# A nanobody against a DUF4258 protein, mutation by mutation

This site asks a binder to cover exposed hydrocarbon while accommodating the charges beside it. On a DUF4258 domain-containing protein from Lachnospiraceae, an N-terminal helix mixes aliphatic and charged side chains, next to largely polar strands and loops. All structures and binding effects here come from computation, and none has been measured.

Target sequence: MEIVDLIVGRLHETIRNGEIGLDYTFDCNREKNKSFDREYNLSISKKEEILLKLEREHYVKSEESMNKEHINDTVHIFKINEKLMPRYDELADYRLVCIYIKVTWPEGKEPMFIISFHEDEEI

Starting nanobody (VHH), 117 residues: QVQLQESGGGLVQPGGSLRLSCAASGSTPRFFVMGWYRQAPGKQRELVAAIFGTTYTKYADSVKGRFTISRDNAKNTVYLQMNSLKPEDTAVYYCTALGLGYPGLYWGQGTQVTVSS

Here is the predicted structure of the unmutated complex.
């Protein structure tokens, strides 16, 4: 077990043992998050399921937040590929989607914020 | 360049106490996790304790209740208070930190702790 595995472990513990709105929350006001939810008809429980699949190999990096609401917070970035069904796809085929996930724990404070949960725009 | 420097290791009798310190030097980023690993001869390196920020801590089962990790809010310094030491705690103790960027992982050179009568 390496120290980076502890980031993933804390994330899993928060989702498994916490309550939404108290221990963690999704930022549902960001347009990229909202449009991603609509495009793939994502429920909160589906997003939680995907978060619980995160492992070390999905961790990208940590950096300082550029968001004015989270100034000086450290954000942790993950990418994971998931097969998702587009809401309006006439062919009704699953699409392999790379999901960009950004989370933070403000210094010593709950809740954990899932700042980003949307399709990775590139690369 | 970031360097992590451990101090406070040494020889102690069973039941004794030691306090390890680890300070970062150089042009250091803010570390969001700091911790301690140890490696005994012939064994794999194992996590002893980690602290996220100043309040969220994790411990190996073998040290819970005996060891306490803490961190100075104003400094990139982490401490390990080791009480009720046992011969099984004999190892080289390494400071480690996770900071910004990729891979963002830093290691100290280690300090020897020997618990022996």

Numbering is sequential along each chain, without an antibody scheme. Mutations are always in the nanobody, and each variant is compared with the best design so far, called the reference.

At the start, the nanobody's Val33, Leu47, Phe52, Thr96 and Leu98 cover the target helix around Ile3, Leu6 and Ile7, while its Tyr37 hydrogen-bonds to the target's N-terminal backbone. CDR1 and CDR3 also reach the strands carrying target Ser62 and Thr74.

## Y56H

Scoring Y56H against the target places its predicted binding below the reference. In CDR2, Tyr56 lies against target Arg10 and hydrogen-bonds to target Glu13. With histidine, the complex cannot be modelled reliably; the shorter ring may be unable to serve both partners.

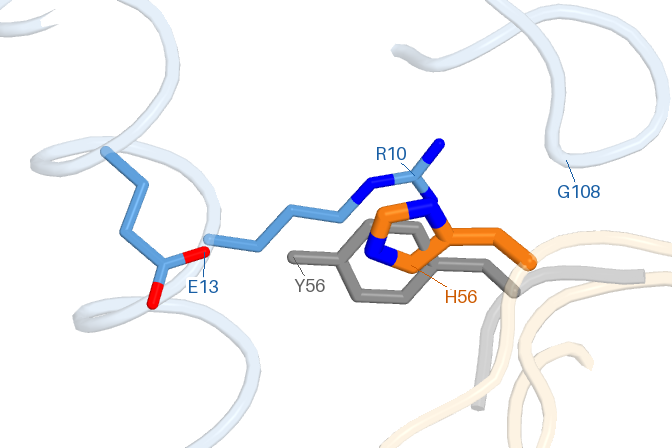
Y56H near target Arg10 and Glu13, with the old side chain gray, the new one orange and target residues blue. Only one of the repeated predictions is pictured each time, with dashes for its possible hydrogen bonds; a bond that most other predictions lack is treated as absent in the text.

## F32K, Y56L and G101Q

Introducing F32K, Y56L and G101Q is predicted to lower binding. In the reference, CDR1's Phe32 touches target Ile7, Ser62, Thr74 and His76, and CDR3's Gly101 makes a backbone hydrogen bond with Ser62. Both change along with Tyr56, and no clear binding mode emerges to separate the effects.

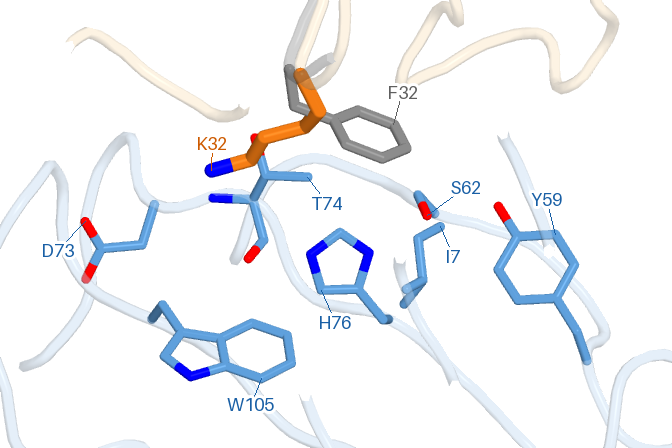
F32K, laid onto the earlier pose, with target Ile7, Ser62, Thr74 and His76.

## L100V

The computed effect of L100V is favorable. This CDR3 side chain trades contact with target Glu63 and Glu64 for contact with Ser62 and Glu63. Elsewhere, nanobody Tyr37 now packs against target Ile3, and nanobody Lys58 against target Leu6. The shorter side chain may let the whole binding face settle more snugly. This variant becomes the reference.

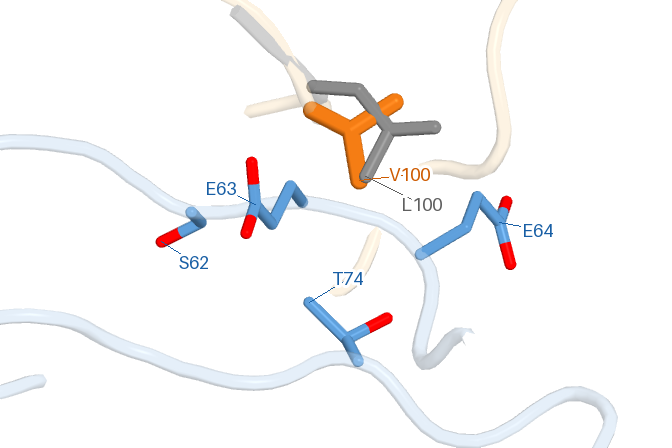
L100V beside target Ser62, Glu63 and Glu64.

## F32H, F52R and T96I

Against the new reference, F32H with F52R and T96I is predicted to be far worse. CDR2's Phe52 covers target Leu6, Ile7, Arg10 and Trp105, while CDR3's Thr96 meets Ile3. The variant's placement is uncertain. An arginine facing Arg10 could be repelled, though the other two mutations may contribute.

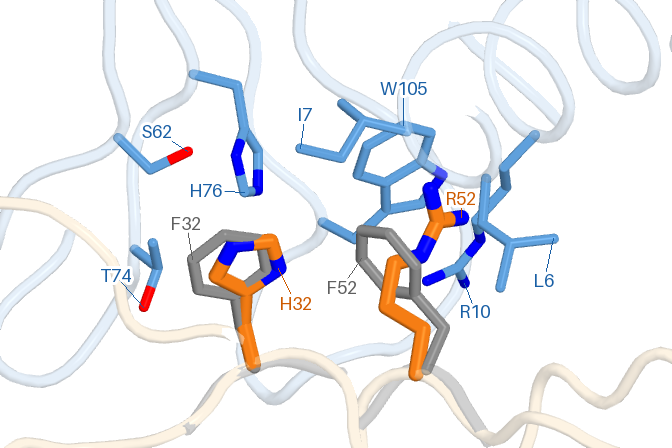
F52R and F32H, laid onto the earlier pose, with target Leu6, Ile7, Arg10 and His76.

## V100K

V100K scores below the reference in predicted binding. Lysine might seem a natural partner for target Glu63, which Val100 touches, but no dependable pose results. With valine ahead of both leucine and lysine, compactness seems to matter more here than complementary charge.

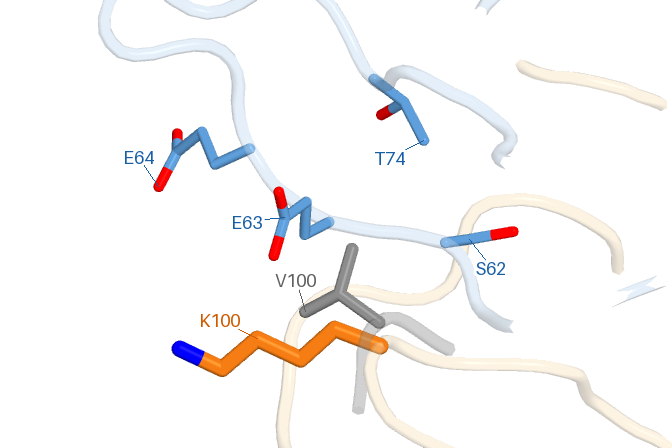
V100K near target Ser62, Glu63 and Glu64.

## R30S, F32M and K58F

Making R30S, F32M and K58F together is expected to weaken binding. In the reference, CDR1's Arg30 now forms a salt bridge with target Glu64, which serine cannot do. The Phe32 ring and the Lys58 contact with target Leu6 change too, and the unresolved complex leaves the cause open.

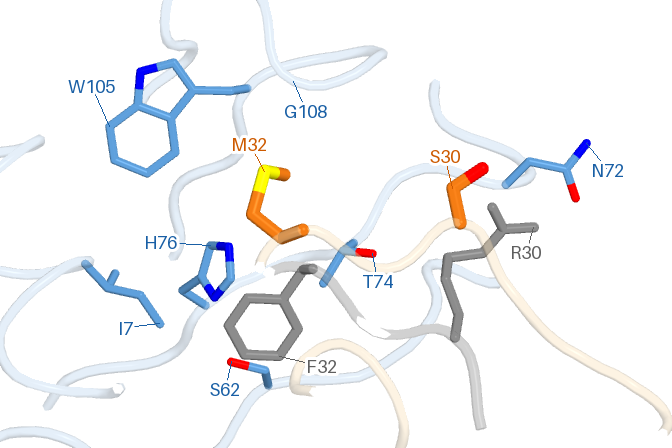
F32M and R30S with target Ile7, Ser62, Asn72, Thr74 and His76.

## A97P

For A97P, the predicted effect is strongly unfavorable. Ala97 only grazes target Ile3, so that contact hardly explains why the variant cannot be placed with confidence. Proline removes a backbone NH and restricts the chain, which could distort the base of CDR3.

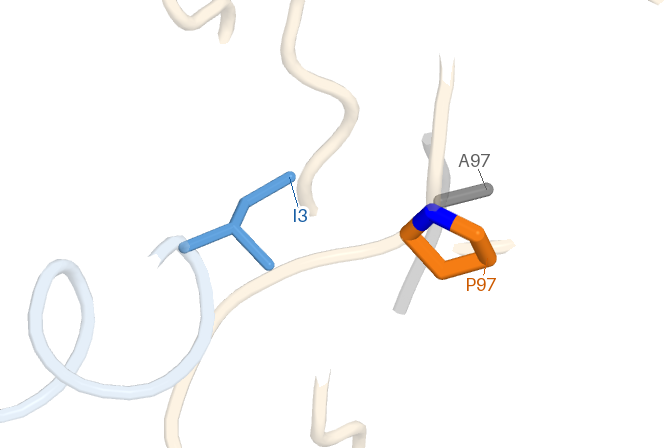
A97P, laid onto the earlier pose, beside target Ile3.

## F52Q, Y56E and T96A

F52Q, Y56E and T96A come out far worse than the reference in the prediction, with no well-defined complex. Both CDR2 rings leave the target helix, a carboxylate replaces the hydrogen-bond donor facing target Glu13, and less side chain remains to meet target Ile3. Any of these could be costly.

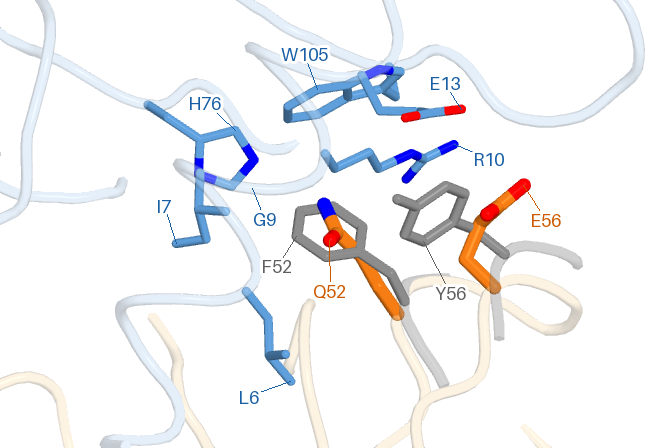
F52Q and Y56E with target Leu6, Ile7, Arg10 and Glu13.

## F32R, V33I and Y56R

Computed ranking puts F32R with V33I and Y56R far below the reference. CDR1's Val33 rests on target Ile3, where isoleucine adds bulk, and arginines replace the rings facing target Ile7 and Arg10. The model offers no trustworthy arrangement from which to judge them individually.

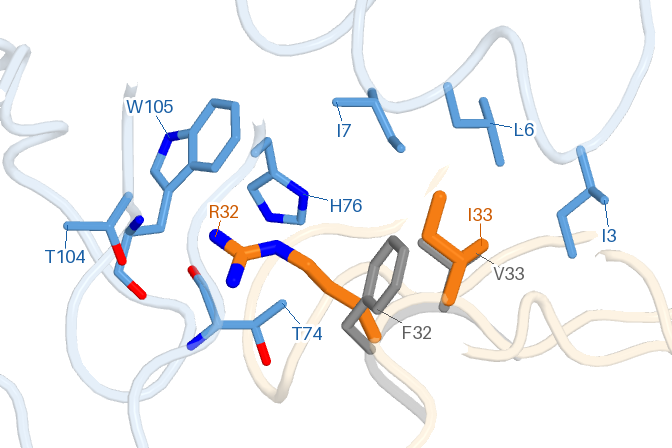
F32R and V33I, laid onto the earlier pose, with target Ile3, Leu6, Ile7 and His76.

## R30S, F32Y and F52D

Introducing R30S, F32Y and F52D lowers predicted binding. Serine gives up the salt bridge to target Glu64, tyrosine adds a hydroxyl near target Thr74 and His76, and aspartate replaces a ring over the helix. Whether that aspartate reaches target Arg10 is unknown, since the pose is ambiguous.

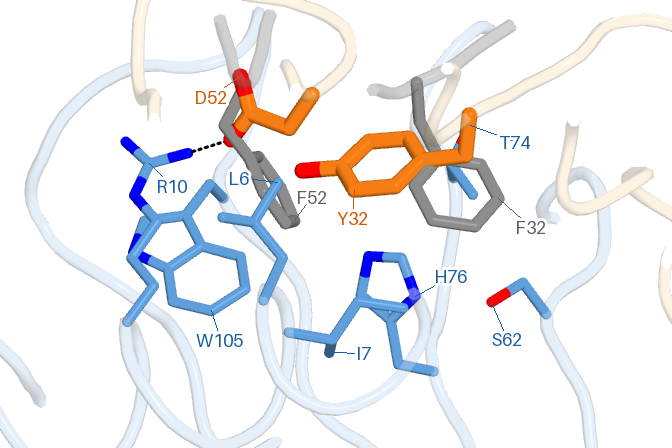
F32Y and F52D with target Ile7, Arg10, Thr74 and His76.

## V33F

The modelled effect of V33F is strongly unfavorable, and the complex loses its definition. Val33 sits directly against target Ile3. A phenyl ring keeps the hydrophobic character but needs much more room, so crowding is the likely explanation.

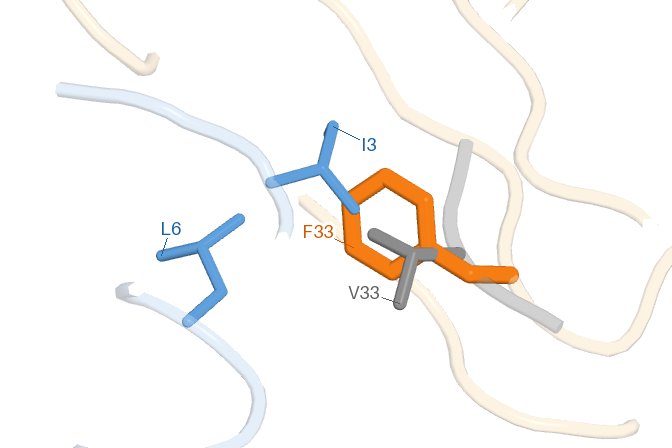
V33F beside target Ile3 and Leu6.

## Y56Q

Relative to the reference, Y56Q is predicted to be far worse. Glutamine can donate a hydrogen bond, but it lacks the broad ring that Tyr56 lays against target Arg10 and Glu13. No convincing pose is found, suggesting that polarity alone is insufficient.

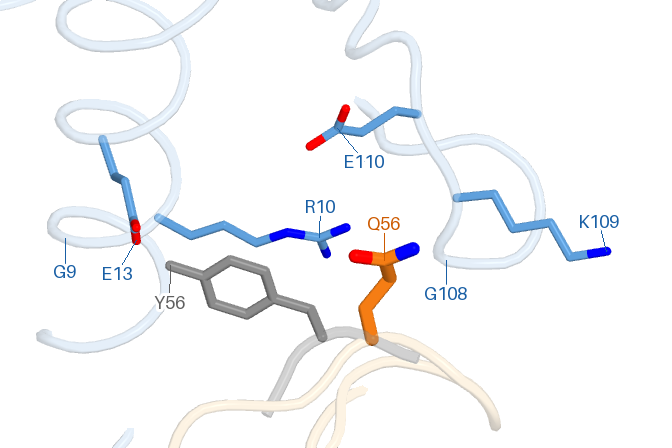
Y56Q near target Gly9, Arg10 and Glu13.

## Y56F

Y56F ranks below the reference in computed binding. The ring still lies on target Arg10, but the hydrogen bond and packing with Glu13 disappear, and nanobody Tyr37 no longer packs against target Ile3. Set beside histidine and glutamine, this suggests that the six-membered ring maintains the pose while the hydroxyl adds a useful bond.

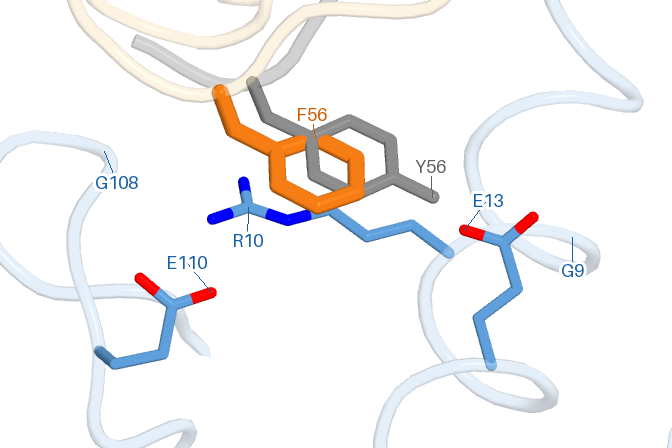
Y56F near target Gly9, Arg10 and Glu13.

## R30K, F52L and T54D

Introducing R30K, F52L and T54D is predicted to raise binding. Lys30 gives up the salt bridge but still touches target Glu64, and hydrogen-bonds to target Thr74 and the Asn72 backbone. Leu52 keeps target Leu6, Ile7 and Arg10 while releasing Trp105. Position 54, in CDR2, has no persistent contact before or after.

Elsewhere, nanobody Arg45 gains a salt bridge with target Glu2, and nanobody Tyr56 a hydrogen bond to the target's Arg10 backbone. The credit cannot be divided, and all three mutations enter the reference.

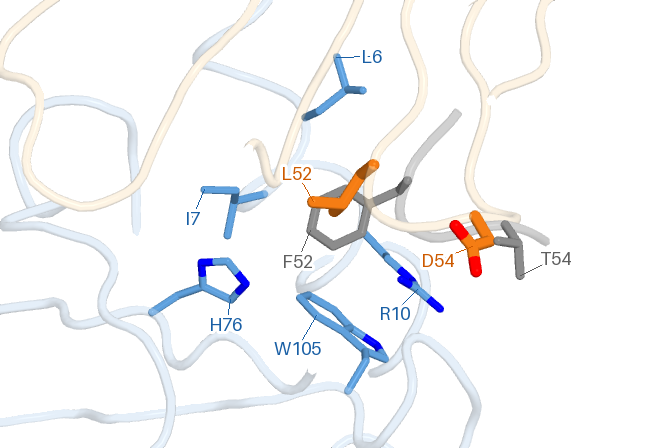
F52L and T54D with target Leu6, Ile7, Arg10 and Trp105.

## V33P, A50K and G101S

Together, V33P, A50K and G101S have a strongly unfavorable predicted effect. Val33 and CDR2's Ala50 fit against target Ile3 and Leu6 respectively, while Gly101 now only brushes target Ser62. No reliable structure is obtained. Burying a long, charged lysine against Leu6 is one plausible problem among the three changes.

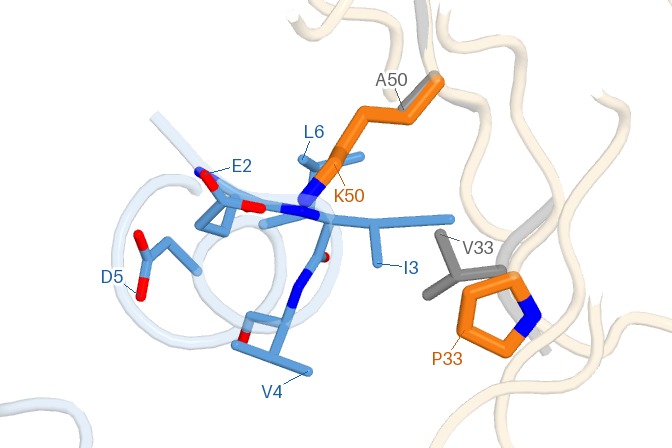
A50K and V33P, laid onto the earlier pose, with target Glu2, Ile3 and Leu6.

## T28N, F32P and L52D

T28N with F32P and L52D is computed to be far worse than the reference. CDR1's Thr28 has no lasting target contact, whereas Phe32 and Leu52 both touch target Ile7. Replacing both removes much nonpolar surface, but with the binding mode undetermined, that is only a possible cause.

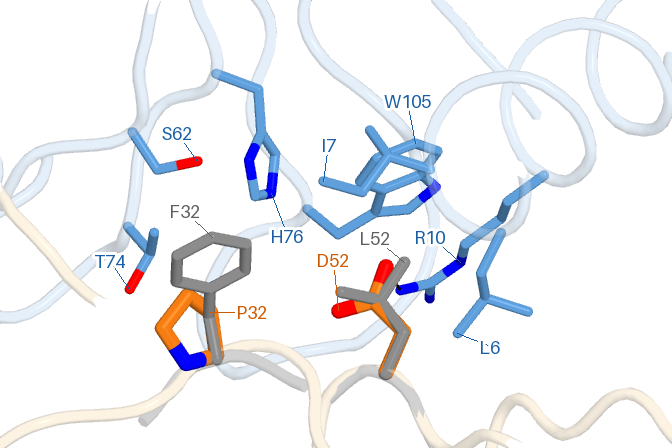
L52D and F32P with target Leu6, Ile7, Arg10 and His76.

## F32P

Scoring F32P alone places its predicted binding above the reference. Pro32 keeps target Thr74 and His76 but lets go of Ile7 and Ser62. The nanobody's Val33 extends onto target Leu6 and Ile7, and its Tyr56 onto Leu6, although the Arg45 salt bridge to target Glu2 is lost.

Proline may shape CDR1 so that its neighbor sits closer to the helix. The previous variant's loss therefore needs T28N, L52D or both to explain it. F32P is carried forward.

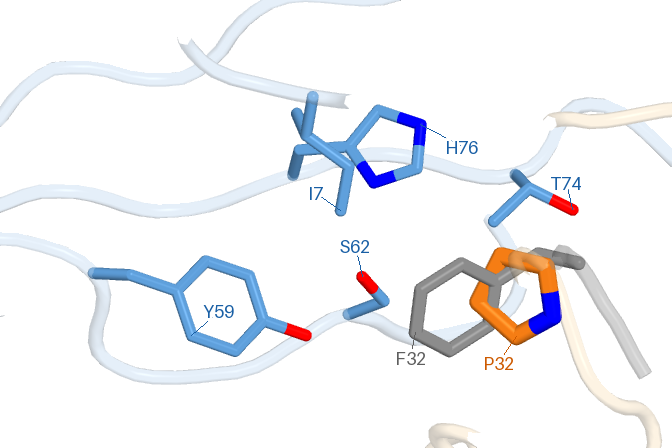
F32P with target Ile7, Ser62, Thr74 and His76.

## L52V, Y56R and K58R

Introducing L52V, Y56R and K58R is expected to lower binding sharply, and the pose becomes indeterminate. All three reference residues touch target Leu6, and Lys58 by now also meets target Met1 and forms a salt bridge with Glu13. Losing Tyr56 is a likely contributor, given the single mutations there, though it is not isolated here.

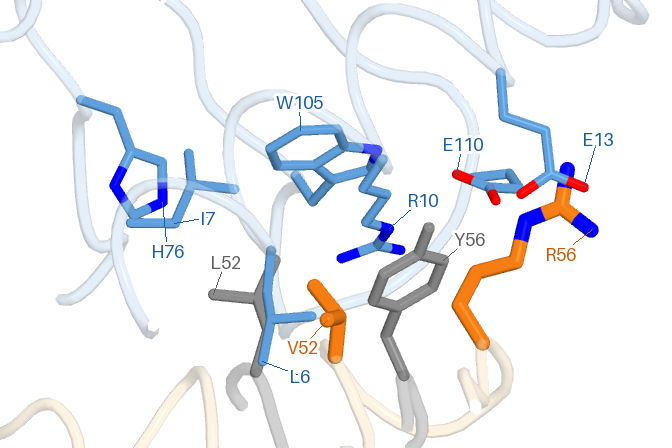
Y56R and L52V with target Leu6, Ile7, Arg10 and Glu13.

## T28G, L52D and K58L

The predicted effect of T28G, L52D and K58L is favorable, and the nanobody shifts on the target. Asp52 leaves target Ile7, still touches Leu6 and Arg10, and forms a salt bridge with Arg10. Leu58 gives up the salt bridge to target Glu13 and covers Met1, Asp5 and Leu6.

In CDR1, Gly28 lightly touches target Glu64 and Asn72. Nanobody Pro29 takes over the Glu64 contact from Lys30, which now lies against Asn72 and bonds to it backbone to backbone. Nanobody Val33 loses target Leu6, and Tyr56 stops packing against Glu13.

Asp52 also appears in two variants that rank lower, so its value seems to depend on its surroundings. Glycine's flexibility or leucine's packing may permit the new pose, but neither is tested alone. All three mutations are kept.

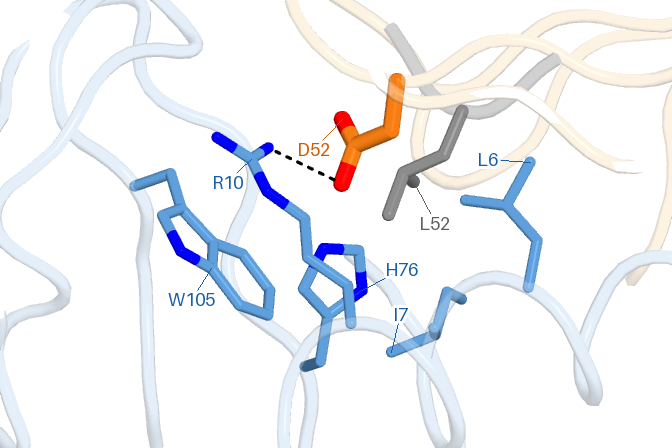
L52D with target Leu6, Ile7 and Arg10.

## The resulting design

This last variant is the best overall. It carries T28G, R30K, F32P, F52D, T54D, K58L and L100V, and is predicted to bind far better than the start, with a confidently modelled interface.

Final sequence: QVQLQESGGGLVQPGGSLRLSCAASGSGPKFPVMGWYRQAPGKQRELVAAIDGDTYTLYADSVKGRFTISRDNAKNTVYLQMNSLKPEDTAVYYCTALGVGYPGLYWGQGTQVTVSS

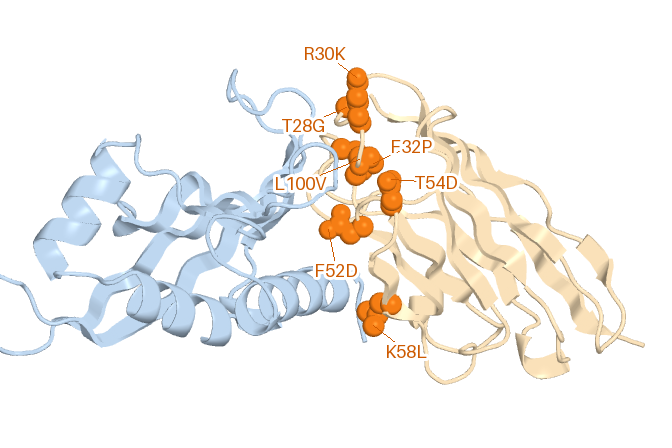
The final complex, with the target pale blue, the nanobody pale orange and side chains that differ from the start as orange spheres.

## What this target wants

The predictions favor a close, mostly nonpolar fit over the target's Ile3, Leu6 and Ile7. The nanobody supplies it with compact Val33 and Ala50, supported by Leu58 and Leu105, while framework Tyr37 and Leu47 hold the target's N-terminus.

Further along the helix, the clearest preference is for tyrosine at nanobody position 56, with its ring against target Arg10 and its hydroxyl available to Glu13. Every variant replacing it ranks lower. Position 52 need not be aromatic: leucine serves in one pose, and aspartate pairs with target Arg10 when accompanied by Gly28 and Leu58.

At the polar edge, nanobody Pro29 and Lys30 meet target Glu64, Thr74 and Asn72, while nanobody Phe31 reaches target Glu107 and Gly108, and Leu98 meets Ser62. Proline at 32 and valine at 100 each improve predicted binding alone, yet neither is a main contact in the final model, so their role may be to shape the loops.

The predictions argue against a bulky ring at nanobody position 33, proline at 97 and lysine at 100. More tentatively, since these occur only in combinations, they disfavor positive charge at 32, 50 or 52. Here, a nearby opposite charge seems to help only when the surrounding shape fits.